# Designing a minibinder against a protein-tyrosine-phosphatase

The target is a protein-tyrosine-phosphatase from Pseudomonadota.

Target sequence: MIMGTRSVKRILFVCMGNICRSPSAEGVFRHVLAASAPDLQIEIDSAGTHDYHVGAPPDRRSIEAARRRGIDLSALRARRVAAEDFDRYDLILAMDEENLQELRRRAPAIHHERIRLMMEYAPHASSRFVPDPYYGGAQGFEEVLDLLEEAAQGLLAELRTMR

Starting binder: RREERRRERFREYERNYLYARQYFQTREFRRASPEERIRQYAEALEIFYEALEEEDFDPEEKERLLRYIREILEALLRFLEEIFR

All structures and effects on binding described here are computed predictions, not laboratory measurements.

## Glutamate 43 to arginine

Problem: True or false: changing binder glutamate 43 to arginine improves predicted binding over the starting design.

Solution: True, and this variant becomes the current lead. The starting design cannot be placed reliably on the target, whereas Arg43, in helix 3, now rests against target Tyr135. That packing may help seat the binder, despite the like charge of target Arg61 nearby.

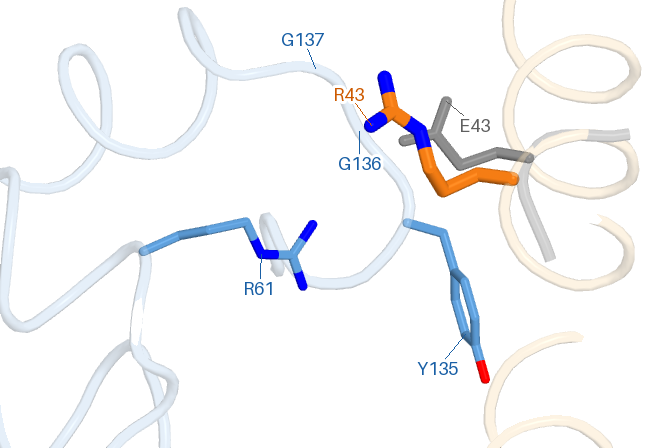
Glutamate 43 (gray) to arginine (orange), with target Arg61, Tyr135, Gly136 and Gly137 in blue. Only one of the repeated predictions is pictured each time, with dashes for its possible hydrogen bonds; a bond that most other predictions lack is treated as absent in the text.

## Arginine 27 to asparagine

Problem: Is the arginine 27 to asparagine variant predicted to bind worse than the current lead?

Solution: No, they are comparable, and Arg27 stays. This helix 2 position keeps its backbone hydrogen bond to target Glu98 and trades a bond to target Gln101 for another to Glu98, apparently an even exchange.

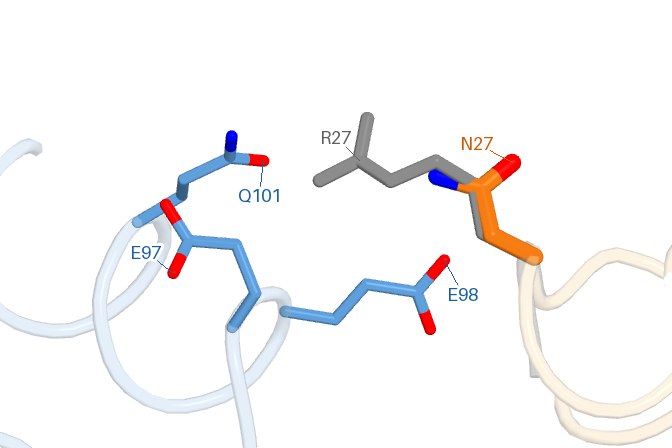
Arginine 27 to asparagine, beside target Glu97, Glu98 and Gln101.

## Glutamine 22 to glutamate

Problem: Briefly, what does glutamine 22 to glutamate do to predicted binding?

Solution: Essentially nothing, so the lead stands. In helix 1, glutamate lies against target Met16 and Tyr52 as glutamine does. It also touches and hydrogen bonds to target His50, without net benefit.

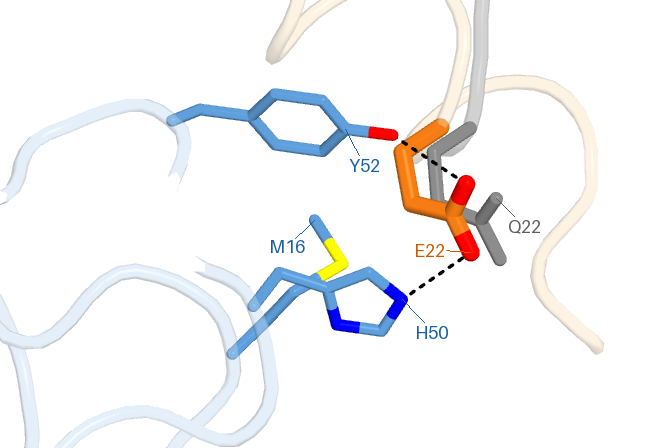
Glutamine 22 to glutamate, with target Met16, His50 and Tyr52.

## Glutamate 28 to isoleucine

Problem: Where does glutamate 28 to isoleucine belong: stronger binder, weaker binder or no change?

Solution: Weaker binder, by prediction. Glu28, in helix 2, contacts target Phe129, Pro131 and Asp132 and hydrogen bonds to the Asp132 backbone, but sits near the like-charged target Asp96. Isoleucine removes the charge and touches only Asp96 and Phe129. Losing the hold on Pro131 and Asp132 probably outweighs any relief from repulsion.

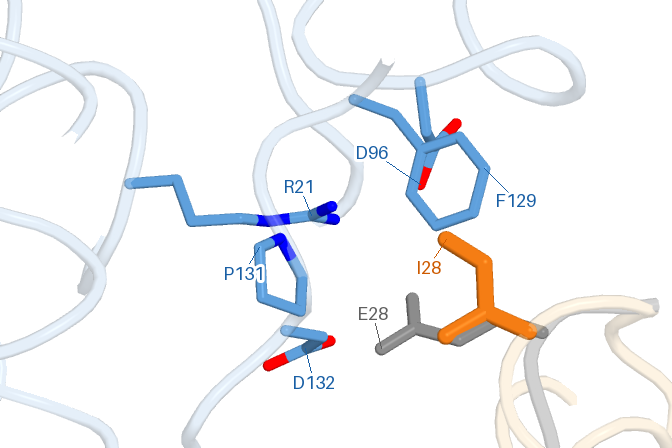
Glutamate 28 to isoleucine, among target Asp96, Phe129, Pro131 and Asp132.

## Asparagine 16 to histidine, leucine 18 to tyrosine, glutamine 22 to histidine

Problem: True or false: with these three helix 1 mutations, the variant outperforms the current lead in predicted binding.

Solution: False, the two tie, and the lead is unchanged. His16 preserves the hydrogen bond to target Tyr134 and adds packing there. Tyr18 still meets target Tyr52, and His22 still meets target Met16 and Tyr52, so the new side chains largely repeat the old roles.

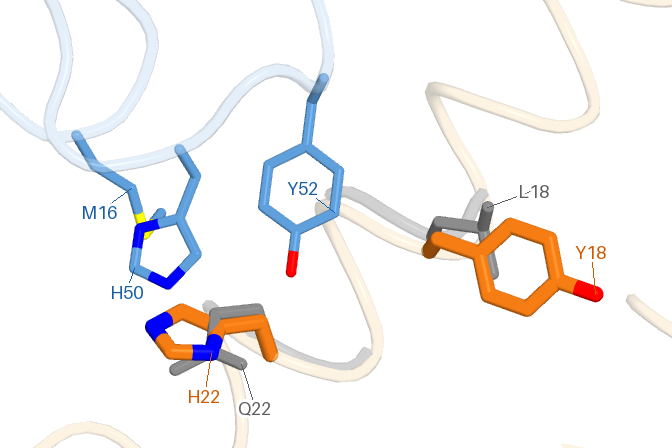
Glutamine 22 to histidine and leucine 18 to tyrosine, with target Met16, His50 and Tyr52.

## Glutamate 28 to glutamine

Problem: Is the glutamate 28 to glutamine variant predicted to bind worse than the current lead?

Solution: No, it is far better and takes the lead. Gln28 gives up contact with target Phe129 but keeps the packing against target Pro131 and Asp132 and the hydrogen bond to the latter's backbone. An amide has nearly the shape of a carboxylate without its charge, so it likely ends the repulsion from target Asp96 while preserving what isoleucine loses.

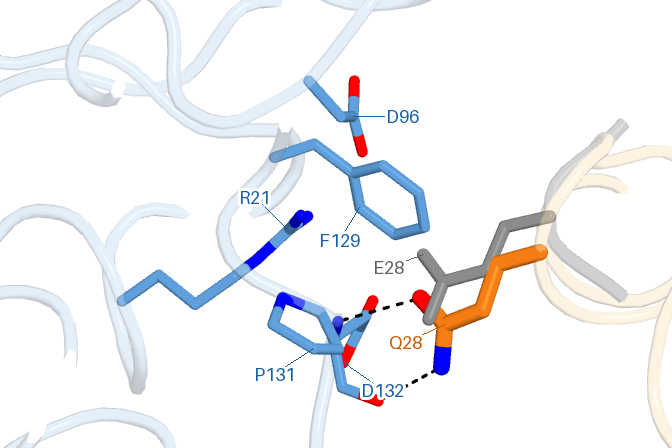
Glutamate 28 to glutamine, among target Asp96, Phe129, Pro131 and Asp132.

## Tyrosine 19 to histidine

Problem: In short, how does tyrosine 19 to histidine affect predicted binding?

Solution: It impairs it. From helix 1, Tyr19 reaches target Met16, Tyr52, His53, Tyr134 and Tyr135 and hydrogen bonds to target Asp132. Histidine manages only packing with Tyr52 and a hydrogen bond to His53. Its smaller ring seems unable to bridge these target loops.

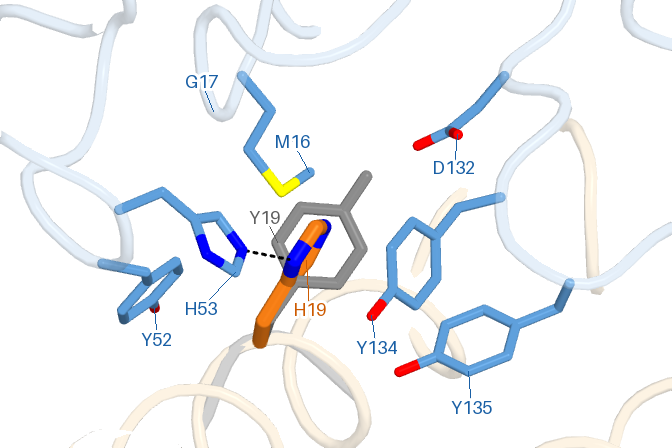
Tyrosine 19 to histidine, with target Met16, Tyr52, His53, Asp132, Tyr134 and Tyr135.

## Glutamine 22 to isoleucine

Problem: Which bin fits glutamine 22 to isoleucine: stronger, weaker or unchanged predicted binding?

Solution: Weaker. Ile22 still touches target Met16 and Tyr52, but binder Tyr19 loses its contact with Tyr52, and binder Arg43 is no longer near target Arg61. The branched, nonpolar side chain may shift how the binder sits.

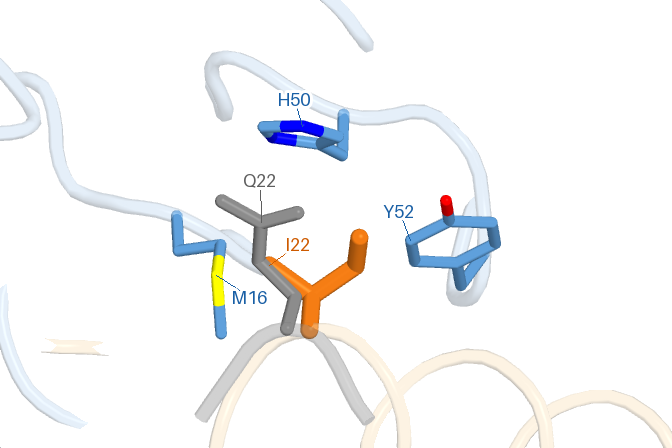
Glutamine 22 to isoleucine, beside target Met16, His50 and Tyr52.

## Alanine 20 to valine

Problem: True or false: the alanine 20 to valine variant is expected to bind better than the current lead.

Solution: False, it falls far behind. Both residues contact target Tyr135 from helix 1, so no lost partner explains the drop. Plausibly there is room for alanine's methyl group and little more; valine is also less comfortable in a helix.

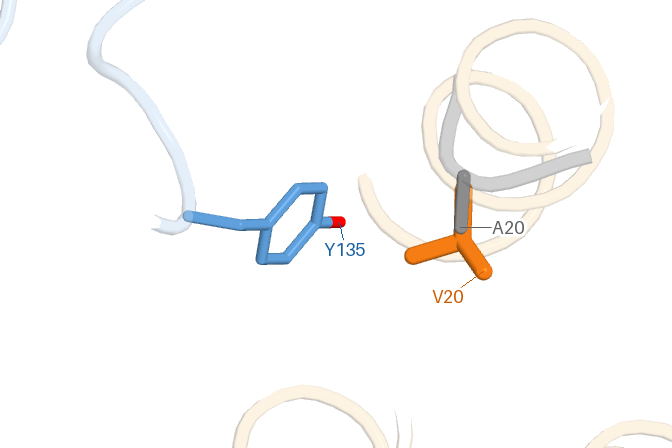
Alanine 20 to valine, next to target Tyr135.

## Threonine 26 to tyrosine, arginine 27 to leucine, glutamine 28 to tryptophan

Problem: Is this triple variant predicted to bind worse than the current lead?

Solution: Yes, far worse, and it has no reliable placement on the target. In the lead, loop residue Thr26 grazes target Glu98, while Arg27 contacts Glu98 and forms a salt bridge with target Glu97. Binder Gln28 bonds to the target Asp132 backbone. Bulky, more hydrophobic replacements probably suit this acidic surface poorly, though no single mutation can be blamed.

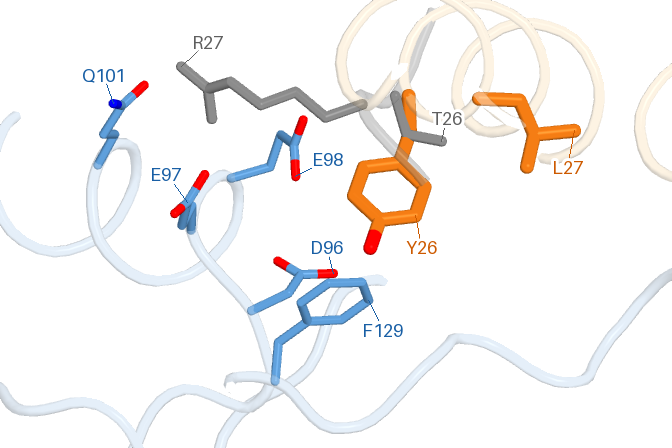
Threonine 26 to tyrosine and arginine 27 to leucine, overlaid on the lead's pose near target Glu97, Glu98 and Gln101.

## Arginine 27 to histidine

Problem: Briefly, what does arginine 27 to histidine do to predicted binding?

Solution: It has no clear effect, and Arg27 stays. Histidine retains the packing and backbone hydrogen bond with target Glu98 but loses the salt bridge to target Glu97, which therefore looks dispensable. Binder Arg43 also ends up away from target Arg61.

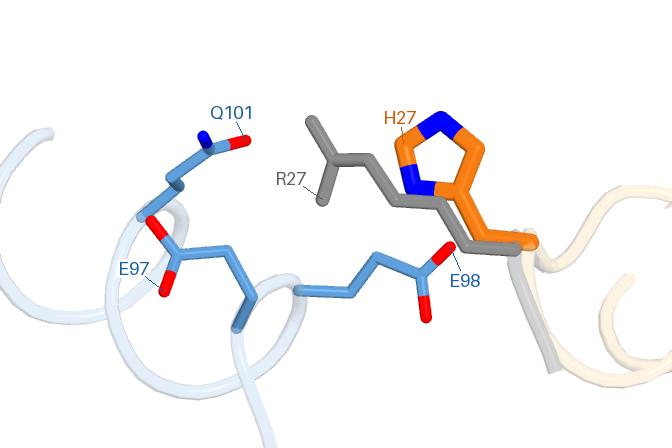
Arginine 27 to histidine, with target Glu97, Glu98 and Gln101.

## Arginine 43 to tryptophan

Problem: How would you sort arginine 43 to tryptophan: stronger binder, weaker binder or no change?

Solution: A weaker predicted binder. Tryptophan still leans on target Tyr135 and removes the like-charge pairing with target Arg61, so the contacts do not explain the decline. A flexible, polar side chain may simply fit this loop better than a rigid double ring.

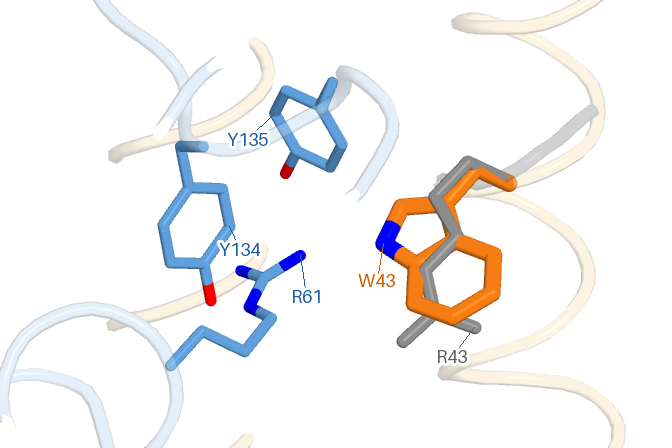
Arginine 43 to tryptophan, near target Arg61, Tyr134 and Tyr135.

## Alanine 44 to lysine

Problem: True or false: the alanine 44 to lysine variant beats the current lead in predicted binding.

Solution: False, it does far worse. Ala44, in helix 3, sits against target Tyr135, and with lysine no dependable complex emerges. A long, charged side chain probably crowds the space that the tyrosine ring occupies.

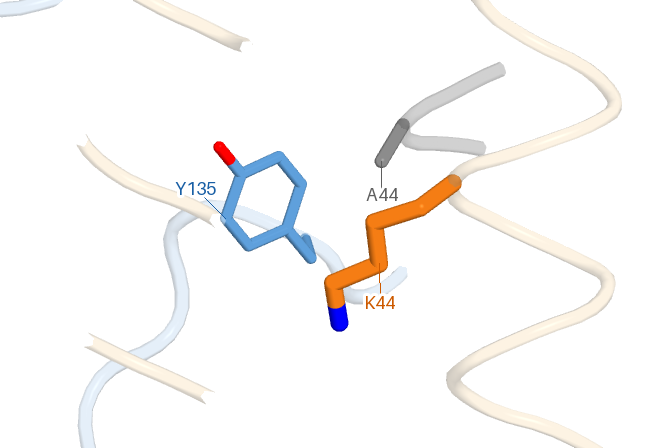
Alanine 44 to lysine, with target Tyr135.

## Glutamine 40 to isoleucine

Problem: Is the glutamine 40 to isoleucine variant expected to bind worse than the current lead?

Solution: Yes, worse. Either side chain touches target Tyr135 from helix 3, but with isoleucine, binder Ala20 loses its own contact with that tyrosine. The mutation may disturb how helices 1 and 3 jointly hold the ring.

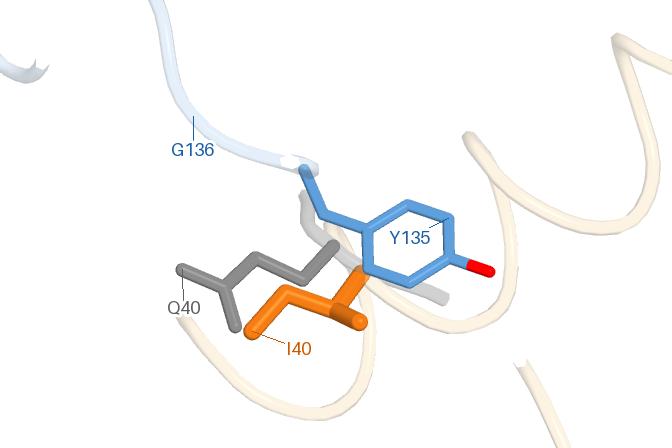
Glutamine 40 to isoleucine, beside target Tyr135 and Gly136.

## Arginine 15 to glycine, leucine 18 to tyrosine, glutamine 22 to histidine

Problem: In short, how do these three helix 1 mutations affect predicted binding?

Solution: They improve it, and all three enter the lead. Arg15 packs against target Tyr52 and hydrogen bonds to its backbone, whereas Gly15 only brushes target Tyr52 and His53. Binder Tyr18 keeps leucine's contact with Tyr52. Binder His22 keeps glutamine's packing, adding contact with target His50 and a hydrogen bond to Tyr52.

Elsewhere, target Tyr134 loses its hydrogen bond with binder Asn16 and gains packing from binder Ile47. The interface may be settling differently, but the credit belongs to the combination.

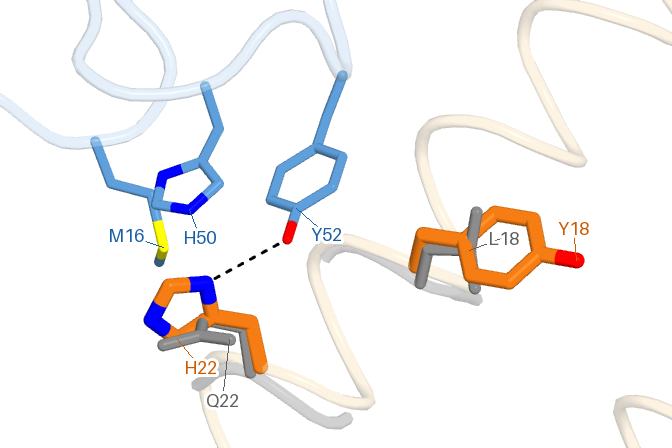
Glutamine 22 to histidine and leucine 18 to tyrosine, beside target Met16, His50 and Tyr52.

## Histidine 22 to glutamine

Problem: Which bin fits histidine 22 to glutamine: stronger, weaker or unchanged predicted binding?

Solution: About unchanged, so His22 stays. Glutamine contacts target Met16, His50 and Tyr52 without the hydrogen bond to Tyr52, while binder Tyr19 gains contact with target Gly17. The preceding improvement thus seems not to require histidine or its hydrogen bond.

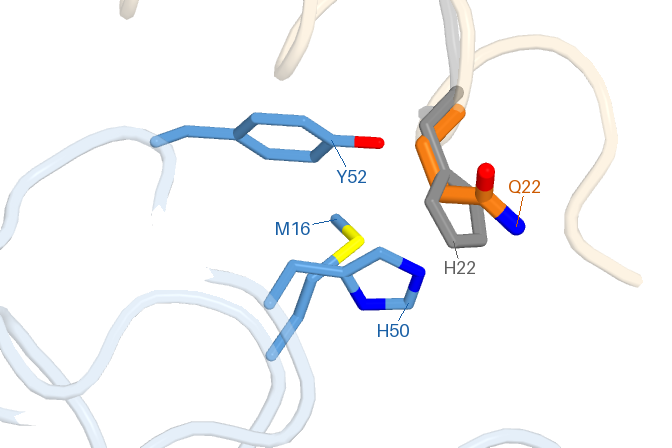
Histidine 22 to glutamine, with target Met16, His50 and Tyr52.

## Tyrosine 23 to valine, arginine 27 to leucine, glutamine 40 to valine

Problem: True or false: this triple variant is predicted to bind better than the current lead.

Solution: False, it trails by a wide margin. In helix 1, Tyr23 covers target Asp132 and Tyr135, while valine reaches only Tyr135. Leu27 keeps the backbone hydrogen bond to target Glu98, and Val40 still touches target Tyr135. Reduced reach and polarity may both matter, but the individual effects cannot be separated.

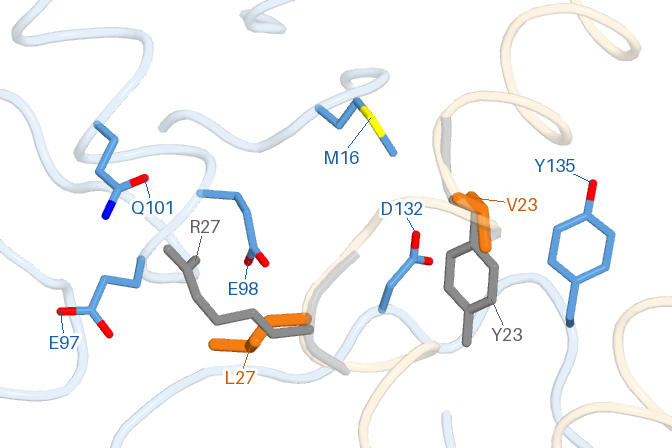
Tyrosine 23 to valine and arginine 27 to leucine, with target Glu97, Glu98, Asp132 and Tyr135.

## Histidine 22 to phenylalanine

Problem: Is the histidine 22 to phenylalanine variant predicted to bind worse than the current lead?

Solution: Yes, worse. Phenylalanine keeps target Met16 and His50 and reaches target Glu98, but leaves target Tyr52 altogether. Since glutamine manages without the hydrogen bond, the likelier costs are the lost packing and a nonpolar side chain in partly polar surroundings.

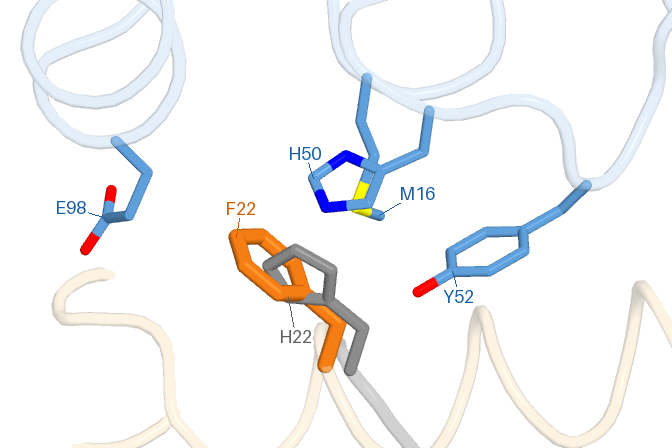
Histidine 22 to phenylalanine, among target Met16, His50, Tyr52 and Glu98.

## The final design

The best design overall is predicted to bind far better than the start. It carries arginine 15 to glycine, leucine 18 to tyrosine, glutamine 22 to histidine, glutamate 28 to glutamine and glutamate 43 to arginine.

Final sequence: RREERRRERFREYEGNYYYARHYFQTRQFRRASPEERIRQYARALEIFYEALEEEDFDPEEKERLLRYIREILEALLRFLEEIFR

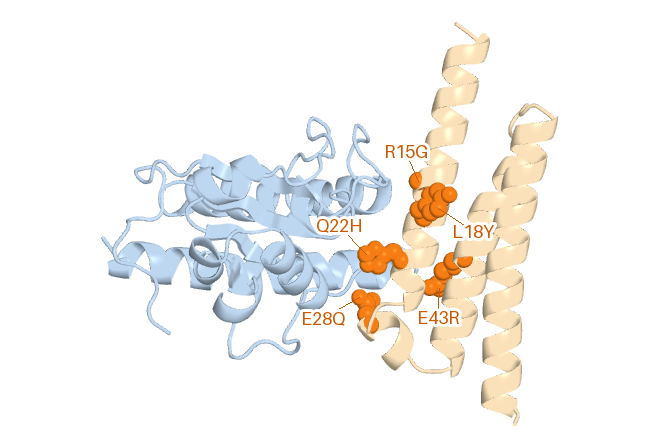
The final complex, with the target pale blue, the binder pale orange and side chains that differ from the start as orange spheres.

## What this target wants from a binder

The predictions favor a close fit around target Tyr135, built from binder Tyr19, Ala20, Tyr23, Gln40, Arg43 and Ala44, with Ile47 against neighboring target Tyr134. Positions 20 and 44 do best small, and position 19 favors tyrosine's long reach over histidine. Glutamine beats isoleucine at 40. At 43, arginine beats glutamate and tryptophan, and in the final model it hydrogen bonds to the target Tyr135 backbone.

Binder position 28 favors a neutral amide that can bond to the target Asp132 backbone without repelling target Asp96. Binder positions 18 and 22 cover target Tyr52, and 22 accepts polar glutamine, glutamate or histidine. Position 27 tolerates arginine, asparagine or histidine, perhaps because its lasting hydrogen bond uses the backbone.

The predictions argue against added bulk at binder positions 20 and 44, negative charge at 28 and 43, and nonpolar replacements at 22, 28 and 40.